Client: The target is a DUF2513 domain-containing protein from Snodgrassella.

Target sequence: MQLDRTLQYQILTELTNCFPNPSSQEFFDQLVTQYSLDHVLGNLIYLDGHGLIRLKIDQGFNYKEILWTLTEPTVKAFDFLADDGGLAAILQTETEKPNNK

Starting minibinder: SERLESLEKLVEAIDELAGALEAGADRDTIRRAFGTANMALAMAIQQNPDVFSAEDMMRAIRAHVRGDHERLLEVLRELRRRAERAIEELRQ

Here is the predicted structure of the unmutated complex.
């Protein structure tokens, strides 16, 4: 599995752009066609491991299926994409004084 | 060619998004146009890694998420110029 920043940005952008509504299965099917299932799955697991998305997987006895329309972004995804410091930037607006840390 | 087609689709998507932004279109229209442009840019990166990179995509996404439409238009104009140049070179 290779990390793919373009793919990760596509995933995060789609989920945040649609939120609070789900992203479509059609988007996911196109993504798998563009990259491959293994490549998409590996990068989804990476994003989930960093807490940027809540990946939903249906696991049976001999299968694993991604439940794309139930997969959601987290607040960390919005902060990551905005790259403006998020809530921490707001808390630091009082100044750079060490005792207000 | 897939290279040329991806660039032409990117220009088309950029023009639709820029037009929506300049017209002051509603939020849902802008979000759908941005989604289309983002997918076109991802394909253009895949087909033309010498012209575009993931950093180009991140700059557009950041402006969009922040609601900074003037910055987004600046990014779109830059990407459009680069796509047009690449199209011209491929047609030579």
């Amino acid at each position: 599995m290779q990390l793919d920043r373009t793919l990760q940005y596509q995933i995060l952008t789609e989920l945040t752009n649609c939120f609070p509504n789900p992203s479509s299965q059609e988007f996911f099917d196109q993504l798998v066609t563009q990259y491959s299932l293994d490549h998409v799955l590996g990068n989804l697991i990476y994003l989930d491991g960093h807490g940027l998305i809540r990946l939903k997987i249906d696991q049976g006895f001999n299968y694993k299926e991604i439940l794309w329309t139930l997969t959601e972004p987290t607040v960390k995804a919005f902060d990551f994409l905005a790259d403006d410091g998020g809530l921490a930037a707001i808390l630091q607006t009082e100044t750079e004084k060490p005792n207000n840390k | 060619s897939e290279r040329l087609e991806s660039l032409e689709k990117l220009v088309e998507a950029i023009d639709e998004l820029a037009g929506a932004l300049e017209a002051g279109a509603d939020r849902d229209t802008i979000r759908r146009a941005f989604g289309t442009a983002n997918m076109a840019l991802a394909m253009a990166i895949q087909q033309n890694p010498d012209v575009f990179s993931a950093e180009d995509m991140m700059r557009a996404i950041r402006a969009h998420v922040r609601g900074d439409h003037e910055r987004l238009l600046e990014v779109l104009r830059e990407l459009r110029r680069r796509a047009e140049r690449a199209i011209e070179e491929l047609r030579q």

Consultant: Every structure and outcome here is a computed prediction, untested by experiment.

Client: What does p.Ala54Pro, in binder helix 3, do in the first round?

Consultant: It is predicted to stabilize the complex, and the variant becomes the parent sequence. Alanine rests against target Arg5, Thr6 and Tyr9, and proline keeps Arg5 and Tyr9. With no new partner there, the benefit may come from a stiffer backbone.

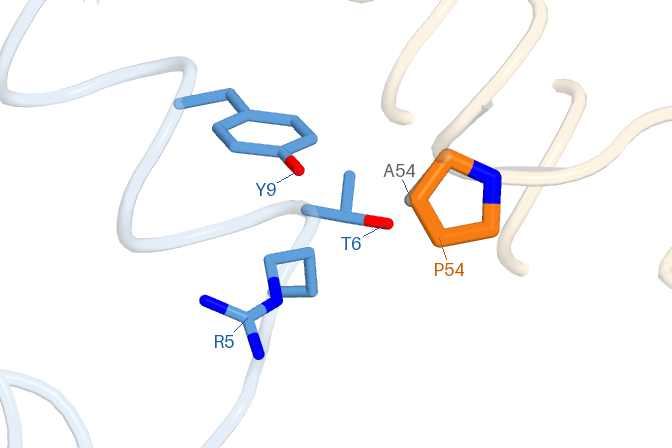
p.Ala54Pro, with the old side chain gray, the new one orange, and target Arg5, Thr6 and Tyr9 blue. Here and below, any dashes link polar atoms that lie close in one sampled model; some don't hold up in repeat predictions, and the text doesn't count them.

Client: And p.Ala42Gln, in helix 2?

Consultant: The calculation strongly disfavors it. Alanine sits against target Gln10, while the glutamine variant has no reliable binding pose. There is probably too little room for the longer side chain.

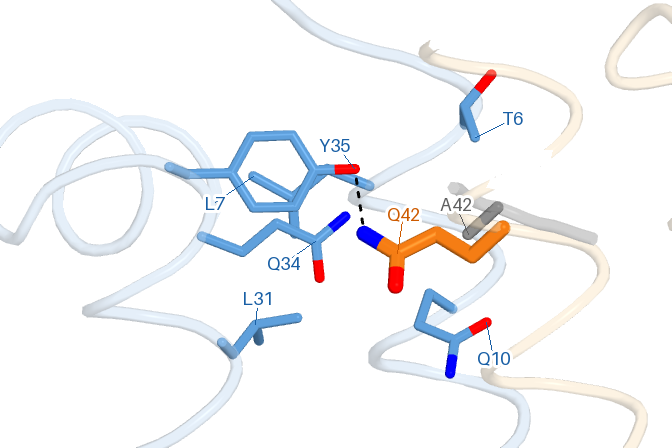
p.Ala42Gln near target Gln10, Gln34 and Tyr35.

Client: What about p.Ala42His + p.Pro54Glu + p.Glu70Asp?

Consultant: That is expected to be a much weaker binder, and its placement is uncertain. Histidine may crowd target Gln10, and glutamate removes the proline beside target Arg5 and Tyr9. Binder Glu70 has no lasting contact to lose, but the effects cannot be separated.

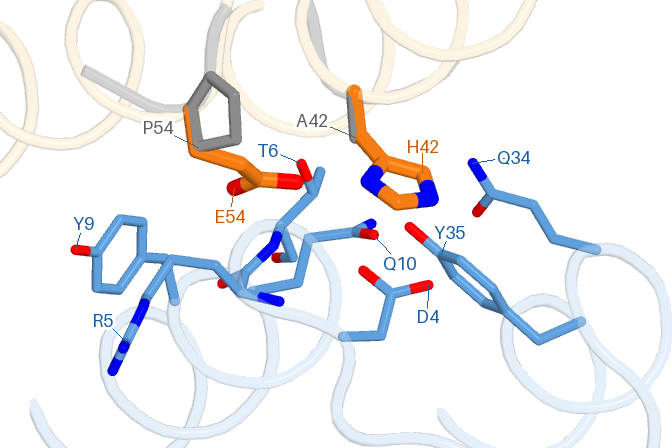
p.Ala42His + p.Pro54Glu laid onto the parent's pose, with target Arg5, Tyr9 and Gln10.

Client: How does p.Met39His + p.Met57Ala + p.Met58Asp fare?

Consultant: It is predicted to destabilize the complex greatly, leaving no dependable pose. In the parent, Met39 covers target Phe27, Met57 meets target Thr6, Tyr9 and Gln10, and Met58 meets target Tyr9, Phe80 and Leu81. Polar, short or charged replacements plausibly strip away this largely hydrophobic packing.

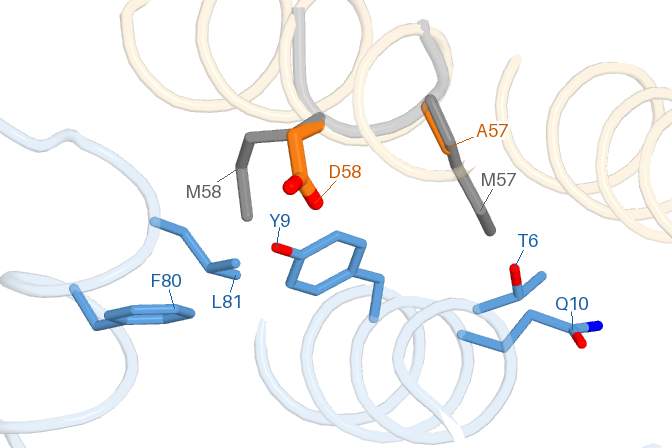
p.Met57Ala + p.Met58Asp laid onto the parent's pose, with target Tyr9, Phe80 and Leu81.

Client: And p.Val65Met, in helix 3?

Consultant: This is expected to be a stronger binder, so Met65 joins the parent sequence. Valine touches target Leu81 and Ala82, and methionine also reaches Thr16 and Phe78. Its long, flexible side chain seems to fill this mostly nonpolar patch better. Binder Ile45 also gains contact with target Thr6.

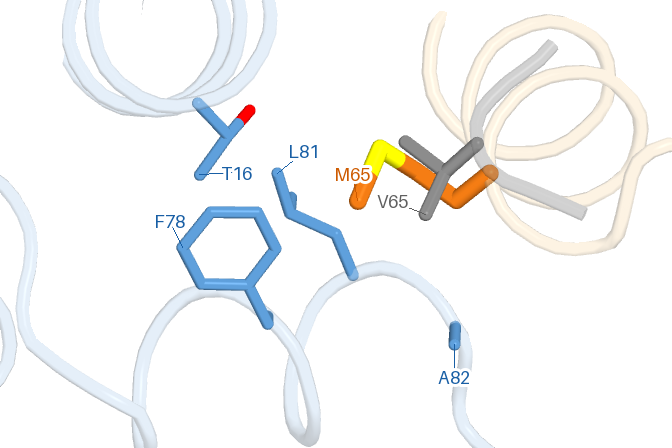
p.Val65Met with target Thr16, Phe78, Leu81 and Ala82.

Client: What happens next door with p.Arg66Lys?

Consultant: It is disfavored, and arginine stays. Arginine lies against target Ala82 and hydrogen-bonds to the backbone of Ala82 and Asp83. Lysine only grazes Ala82, which binder Met65 also loses. The charge is unchanged, so the hydrogen bonding of the guanidinium group probably matters.

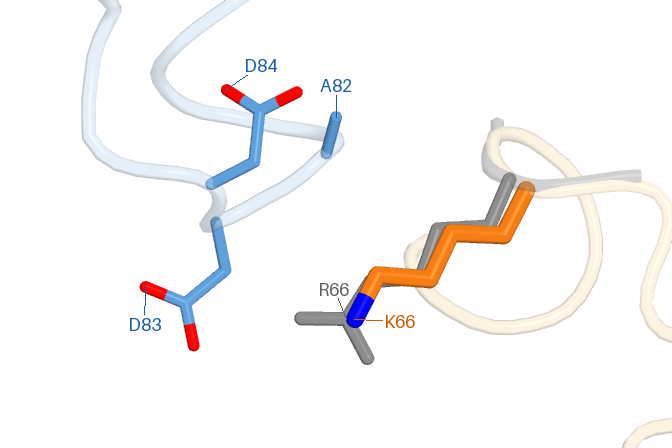
p.Arg66Lys with target Ala82, Asp83 and Asp84.

Client: Next is p.Gln46Ile + p.Met57Glu + p.Arg62Tyr.

Consultant: A far weaker binder is predicted, in a different pose. Residue 46 leaves target Gln34 for Phe19 and Val75, and residue 62 loses its salt bridge to target Asp83. Binder Glu57 pairs with target Lys56 but lies near the like-charged Glu72. The original site apparently suits this combination poorly.

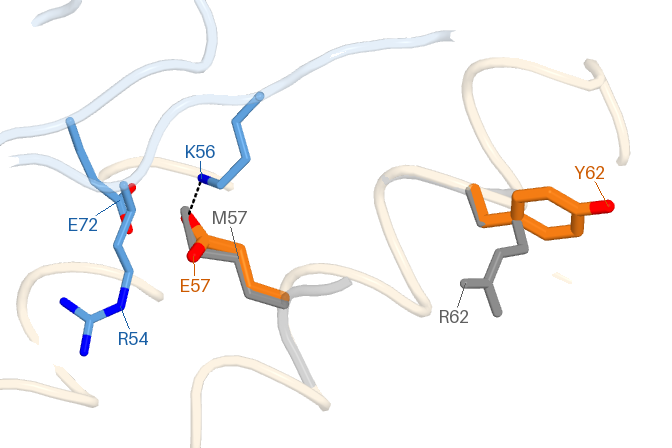
p.Met57Glu + p.Arg62Tyr, the old binder laid onto the new pose, with target Arg54, Lys56 and Glu72.

Client: And p.Met43Lys + p.Gln46Met + p.Met58Ala + p.Met65Val?

Consultant: The set is heavily disfavored, with no trustworthy pose. Parent residues 43 and 46 both contact target Gln34. Shortening 58 and 65 may sacrifice packing around target Tyr9 and Phe78, though no single mutation can be blamed.

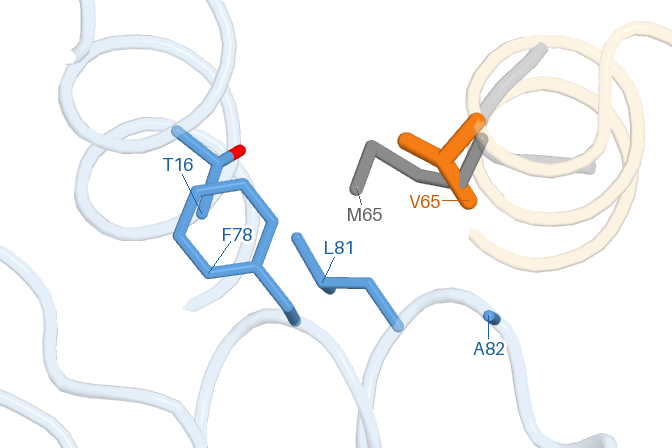
p.Met65Val laid onto the parent's pose, with target Thr16, Phe78, Leu81 and Ala82.

Client: What does p.Ala42Gly do?

Consultant: Predicted binding is about the same, so the parent keeps alanine. Its packing against target Gln10 gives way to glancing contacts with Thr6, Gln10, Gln34 and Tyr35. The methyl group seems dispensable.

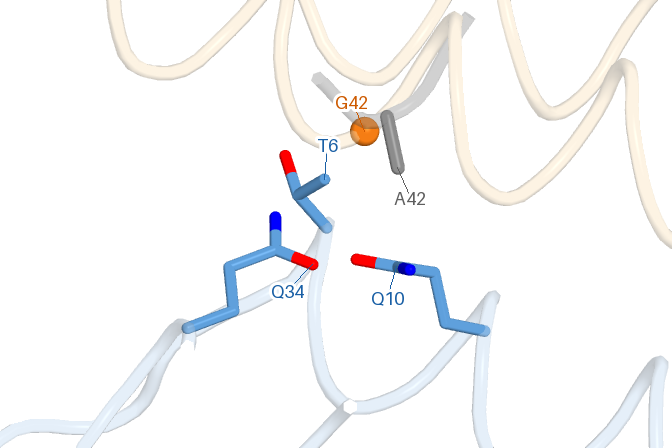
p.Ala42Gly with target Thr6, Gln10 and Gln34.

Client: And p.Ala42Gly + p.Met43Lys + p.Met58Tyr?

Consultant: The calculation favors this, and all three enter the parent sequence. The backbone of Gly42 hydrogen-bonds to target Gln34, against which Lys43 packs as methionine did. Tyr58 keeps target Tyr9, trades Phe80 for Leu81 and hydrogen-bonds to Asp83. Binder Gln46 loses a hydrogen bond to target Gln34, and Arg66 its packing against target Ala82. Tyrosine's ring and hydroxyl may suit this mixed surface, but its share is not isolated.

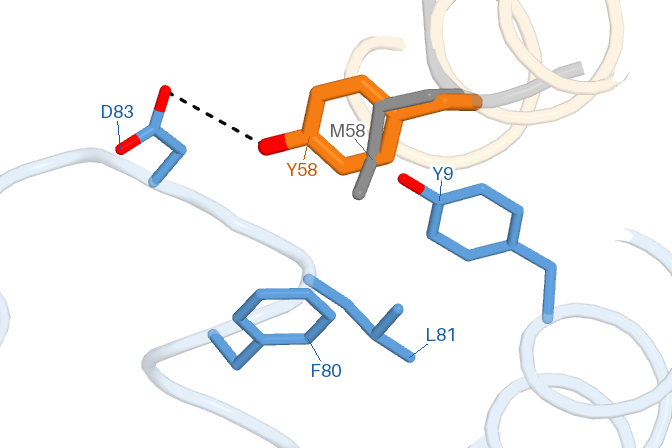
p.Met58Tyr with target Tyr9, Phe80, Leu81 and Asp83.

Client: How about p.Gln46Ile alone?

Consultant: It is predicted to destabilize the complex and is dropped. Isoleucine touches target Gln34 and Tyr35 but cannot make glutamine's hydrogen bond to the Gln34 backbone. Binder Gly42 and Lys43 lose that residue too, suggesting that the branched side chain fits awkwardly.

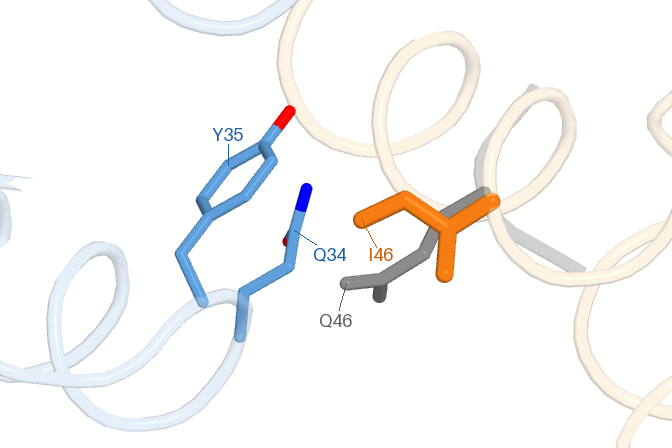
p.Gln46Ile with target Gln34 and Tyr35.

Client: And p.Gly42Asn?

Consultant: Much weaker binding is expected. Asparagine packs against target Gln10 and hydrogen-bonds to it, replacing glycine's bond to Gln34. Meanwhile binder Ile45 loses target Thr6, Pro54 loses target Arg5, and Gln46 loses its bond to the target backbone. As with glutamine, the bulk probably pries the surfaces apart.

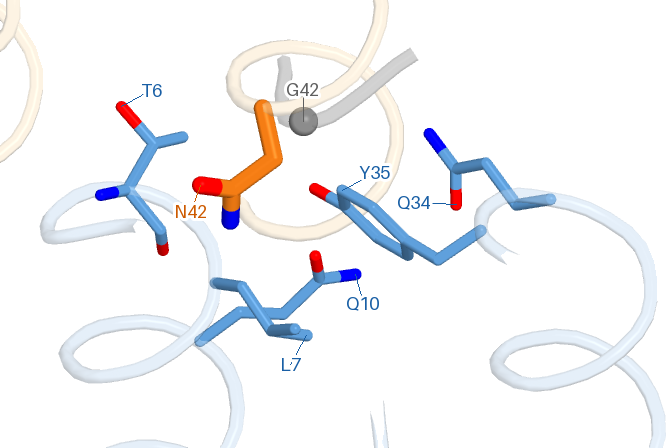
p.Gly42Asn with target Thr6, Gln10 and Gln34.

Client: What comes of p.Asn38Leu + p.Gln46Arg + p.Val75Ile?

Consultant: It is strongly disfavored. Leu38 adds target Gln10 to asparagine's contact with Thr13. Arg46 keeps the bond to the target Gln34 backbone but shifts its packing to Tyr35, and residue 75 stays off the interface. Although binder Met39 gains target Leu31, the binder's Gly42, Lys43 and Ile45 lose contacts, so helix 2 may sit less well.

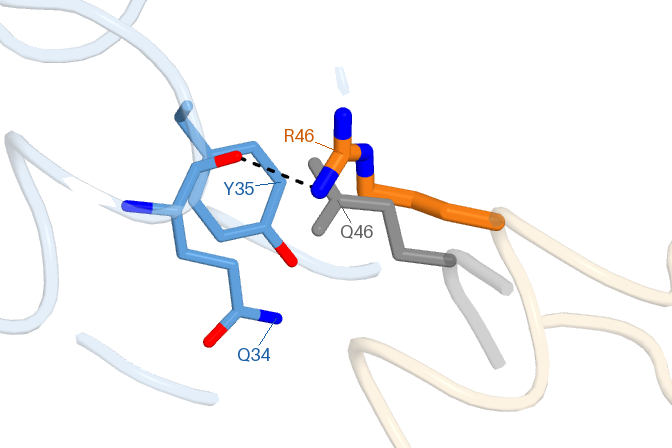
p.Gln46Arg with target Gln34 and Tyr35.

Client: And p.Arg31Leu + p.Ile61Tyr + p.Met65Arg?

Consultant: A large destabilization is predicted. Leu31 still touches target Asn17, but without the backbone hydrogen bond. Tyr61 gives up target Tyr9 and hydrogen-bonds to Thr16, while Arg65 retains only target Phe78. Binder Asn38 gains hydrogen bonds, yet it and Phe34 stop packing against target Thr13. Bulk and charge seem ill suited to the patch around target Leu81.

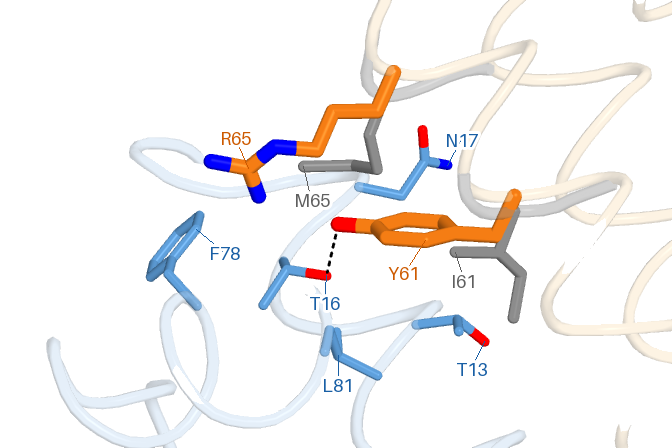
p.Ile61Tyr + p.Met65Arg, the old binder laid onto the new pose, with target Thr13, Thr16, Phe78 and Leu81.

Client: What about p.Glu5Arg + p.Arg32Lys + p.Gln46Met + p.Ile61Val?

Consultant: This is expected to be a stronger binder and becomes the parent sequence. Met46 exchanges a hydrogen bond for packing across target Gln34 and Tyr35, and the smaller Val61 keeps target Tyr9, Thr13 and Leu81. Binder residues 5 and 32 make no lasting contact. Binder Asn38 now packs against and hydrogen-bonds to target Gln10, while Gly42 and Pro54 of the binder lose contacts. The helices may settle differently, but the credit belongs to the set.

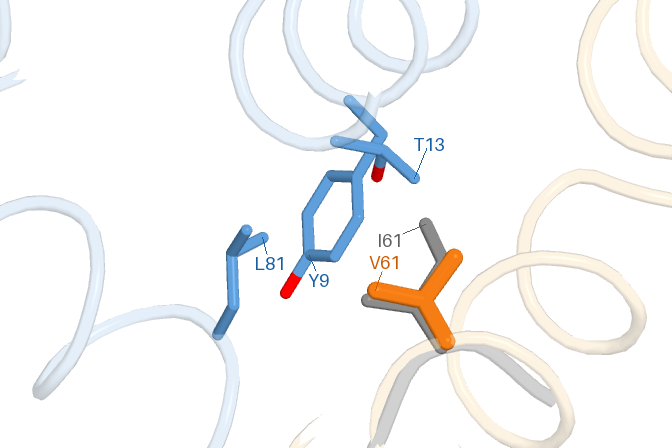
p.Ile61Val with target Tyr9, Thr13 and Leu81.

Client: And p.Asn38Leu + p.Tyr58Ser + p.Val61Ile + p.Met65Gly?

Consultant: The calculation sharply disfavors it and gives no convincing pose. Leucine lacks the amide that binder Asn38 offers target Gln10, serine removes the ring against target Tyr9, and glycine removes the side chain reaching target Phe78. Those losses are plausible causes, though the return to Ile61 cannot be cleared.

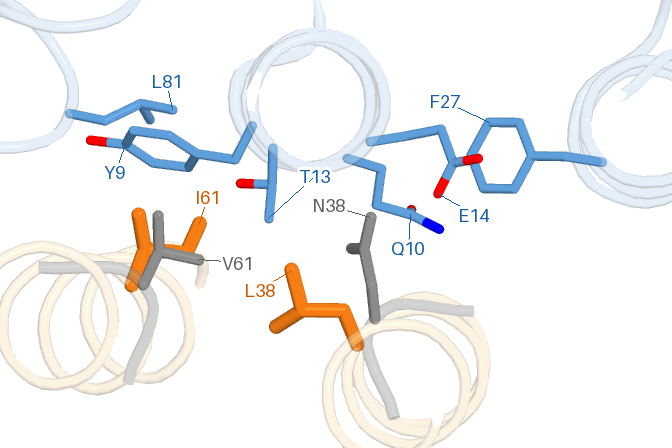
p.Asn38Leu + p.Val61Ile with target Tyr9, Gln10, Thr13 and Leu81.

Client: How does p.Asn48His + p.Ile87Val + p.Glu89Arg do?

Consultant: It is expected to bind far more weakly. Binder residue 48 is in a loop and the others are in helix 4, none in steady contact with the target before or after. Binder Asn38 loses its hold on target Gln10, for reasons the contacts do not reveal.

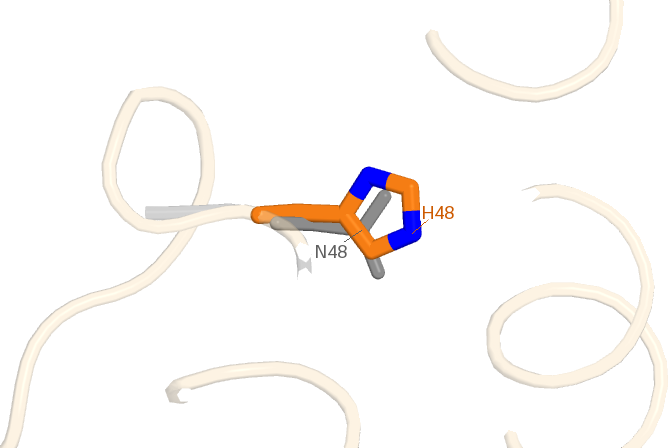
p.Asn48His, with no target residue close enough to draw.

Client: And p.Ile87Val by itself?

Consultant: The prediction is essentially unchanged, and the parent stays. Neither side chain engages the target, and this mutation alone does not account for the previous round.

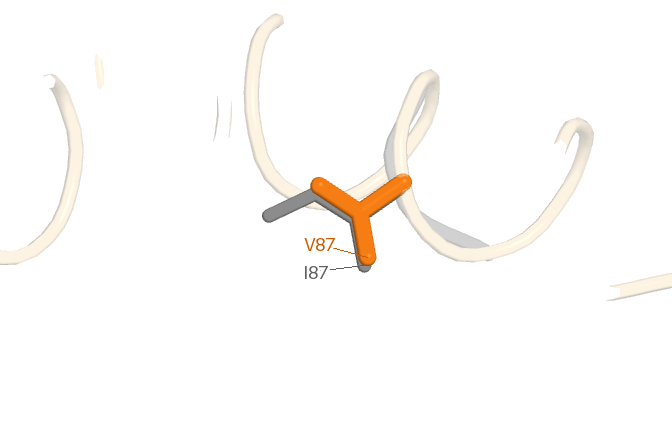
p.Ile87Val, with no target residue close enough to draw.

Client: What about p.Glu2Lys + p.Asn48His + p.Ile87Val?

Consultant: That is predicted to destabilize the complex severely. None of these positions, including residue 2 in helix 1, holds onto the target, yet binder Asn38 again loses target Gln10. The shared p.Asn48His is a suspect, but it is never tried alone, and direct contacts offer no explanation.

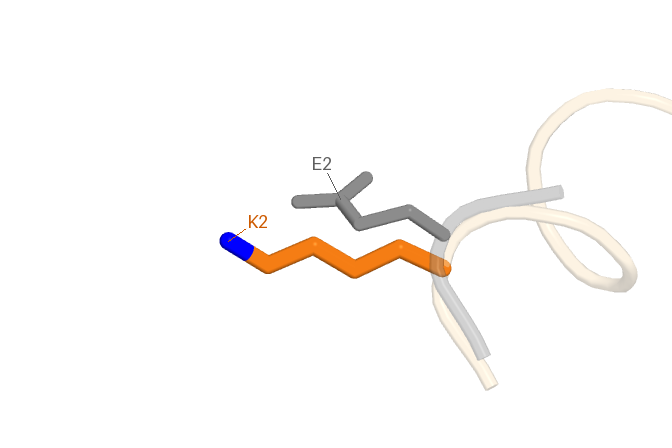
p.Glu2Lys, with no target residue close enough to draw.

Client: Which design is best overall?

Consultant: The parent sequence from round fifteen, which is expected to be a far stronger binder than the start and has a confidently predicted interface. It carries p.Glu5Arg + p.Arg32Lys + p.Ala42Gly + p.Met43Lys + p.Gln46Met + p.Ala54Pro + p.Met58Tyr + p.Ile61Val + p.Val65Met.

Final sequence: SERLRSLEKLVEAIDELAGALEAGADRDTIRKAFGTANMALGKAIMQNPDVFSPEDMYRAVRAHMRGDHERLLEVLRELRRRAERAIEELRQ

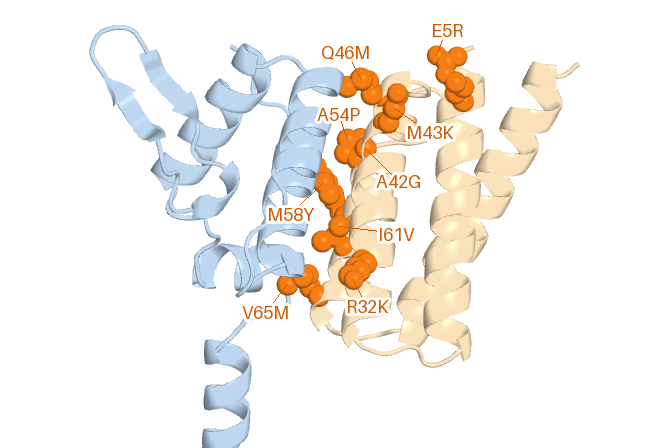
The final complex, with the target pale blue, the binder pale orange and side chains that differ from the start as orange spheres.

Client: So what does this target want from a binder?

Consultant: The predictions favor a largely nonpolar face on helix 3, with Met57, Tyr58 and Val61 around target Tyr9, and a long Met65 reaching target Thr16, Phe78, Leu81 and Ala82. Proline is preferred to alanine at 54. Polar contacts complete that face: binder Arg62 pairs with target Asp83, His64 hydrogen-bonds to target Asn17, and Arg66 bonds to the target backbone where lysine does not.

On helix 2, they favor glycine or alanine at 42, Asn38 hydrogen-bonding to target Gln10, and nonpolar Phe34 and Met39 against target Thr13 and Phe27. Binder Arg31 meets target Asn17, while Lys43 and Met46 lie along target Gln34. The clearest things to avoid are larger side chains at 42, isoleucine at 46 and lysine at 66. Combined mutations also argue against charging or truncating residues 57, 58 and 65, and against assuming that changes away from the interface are harmless.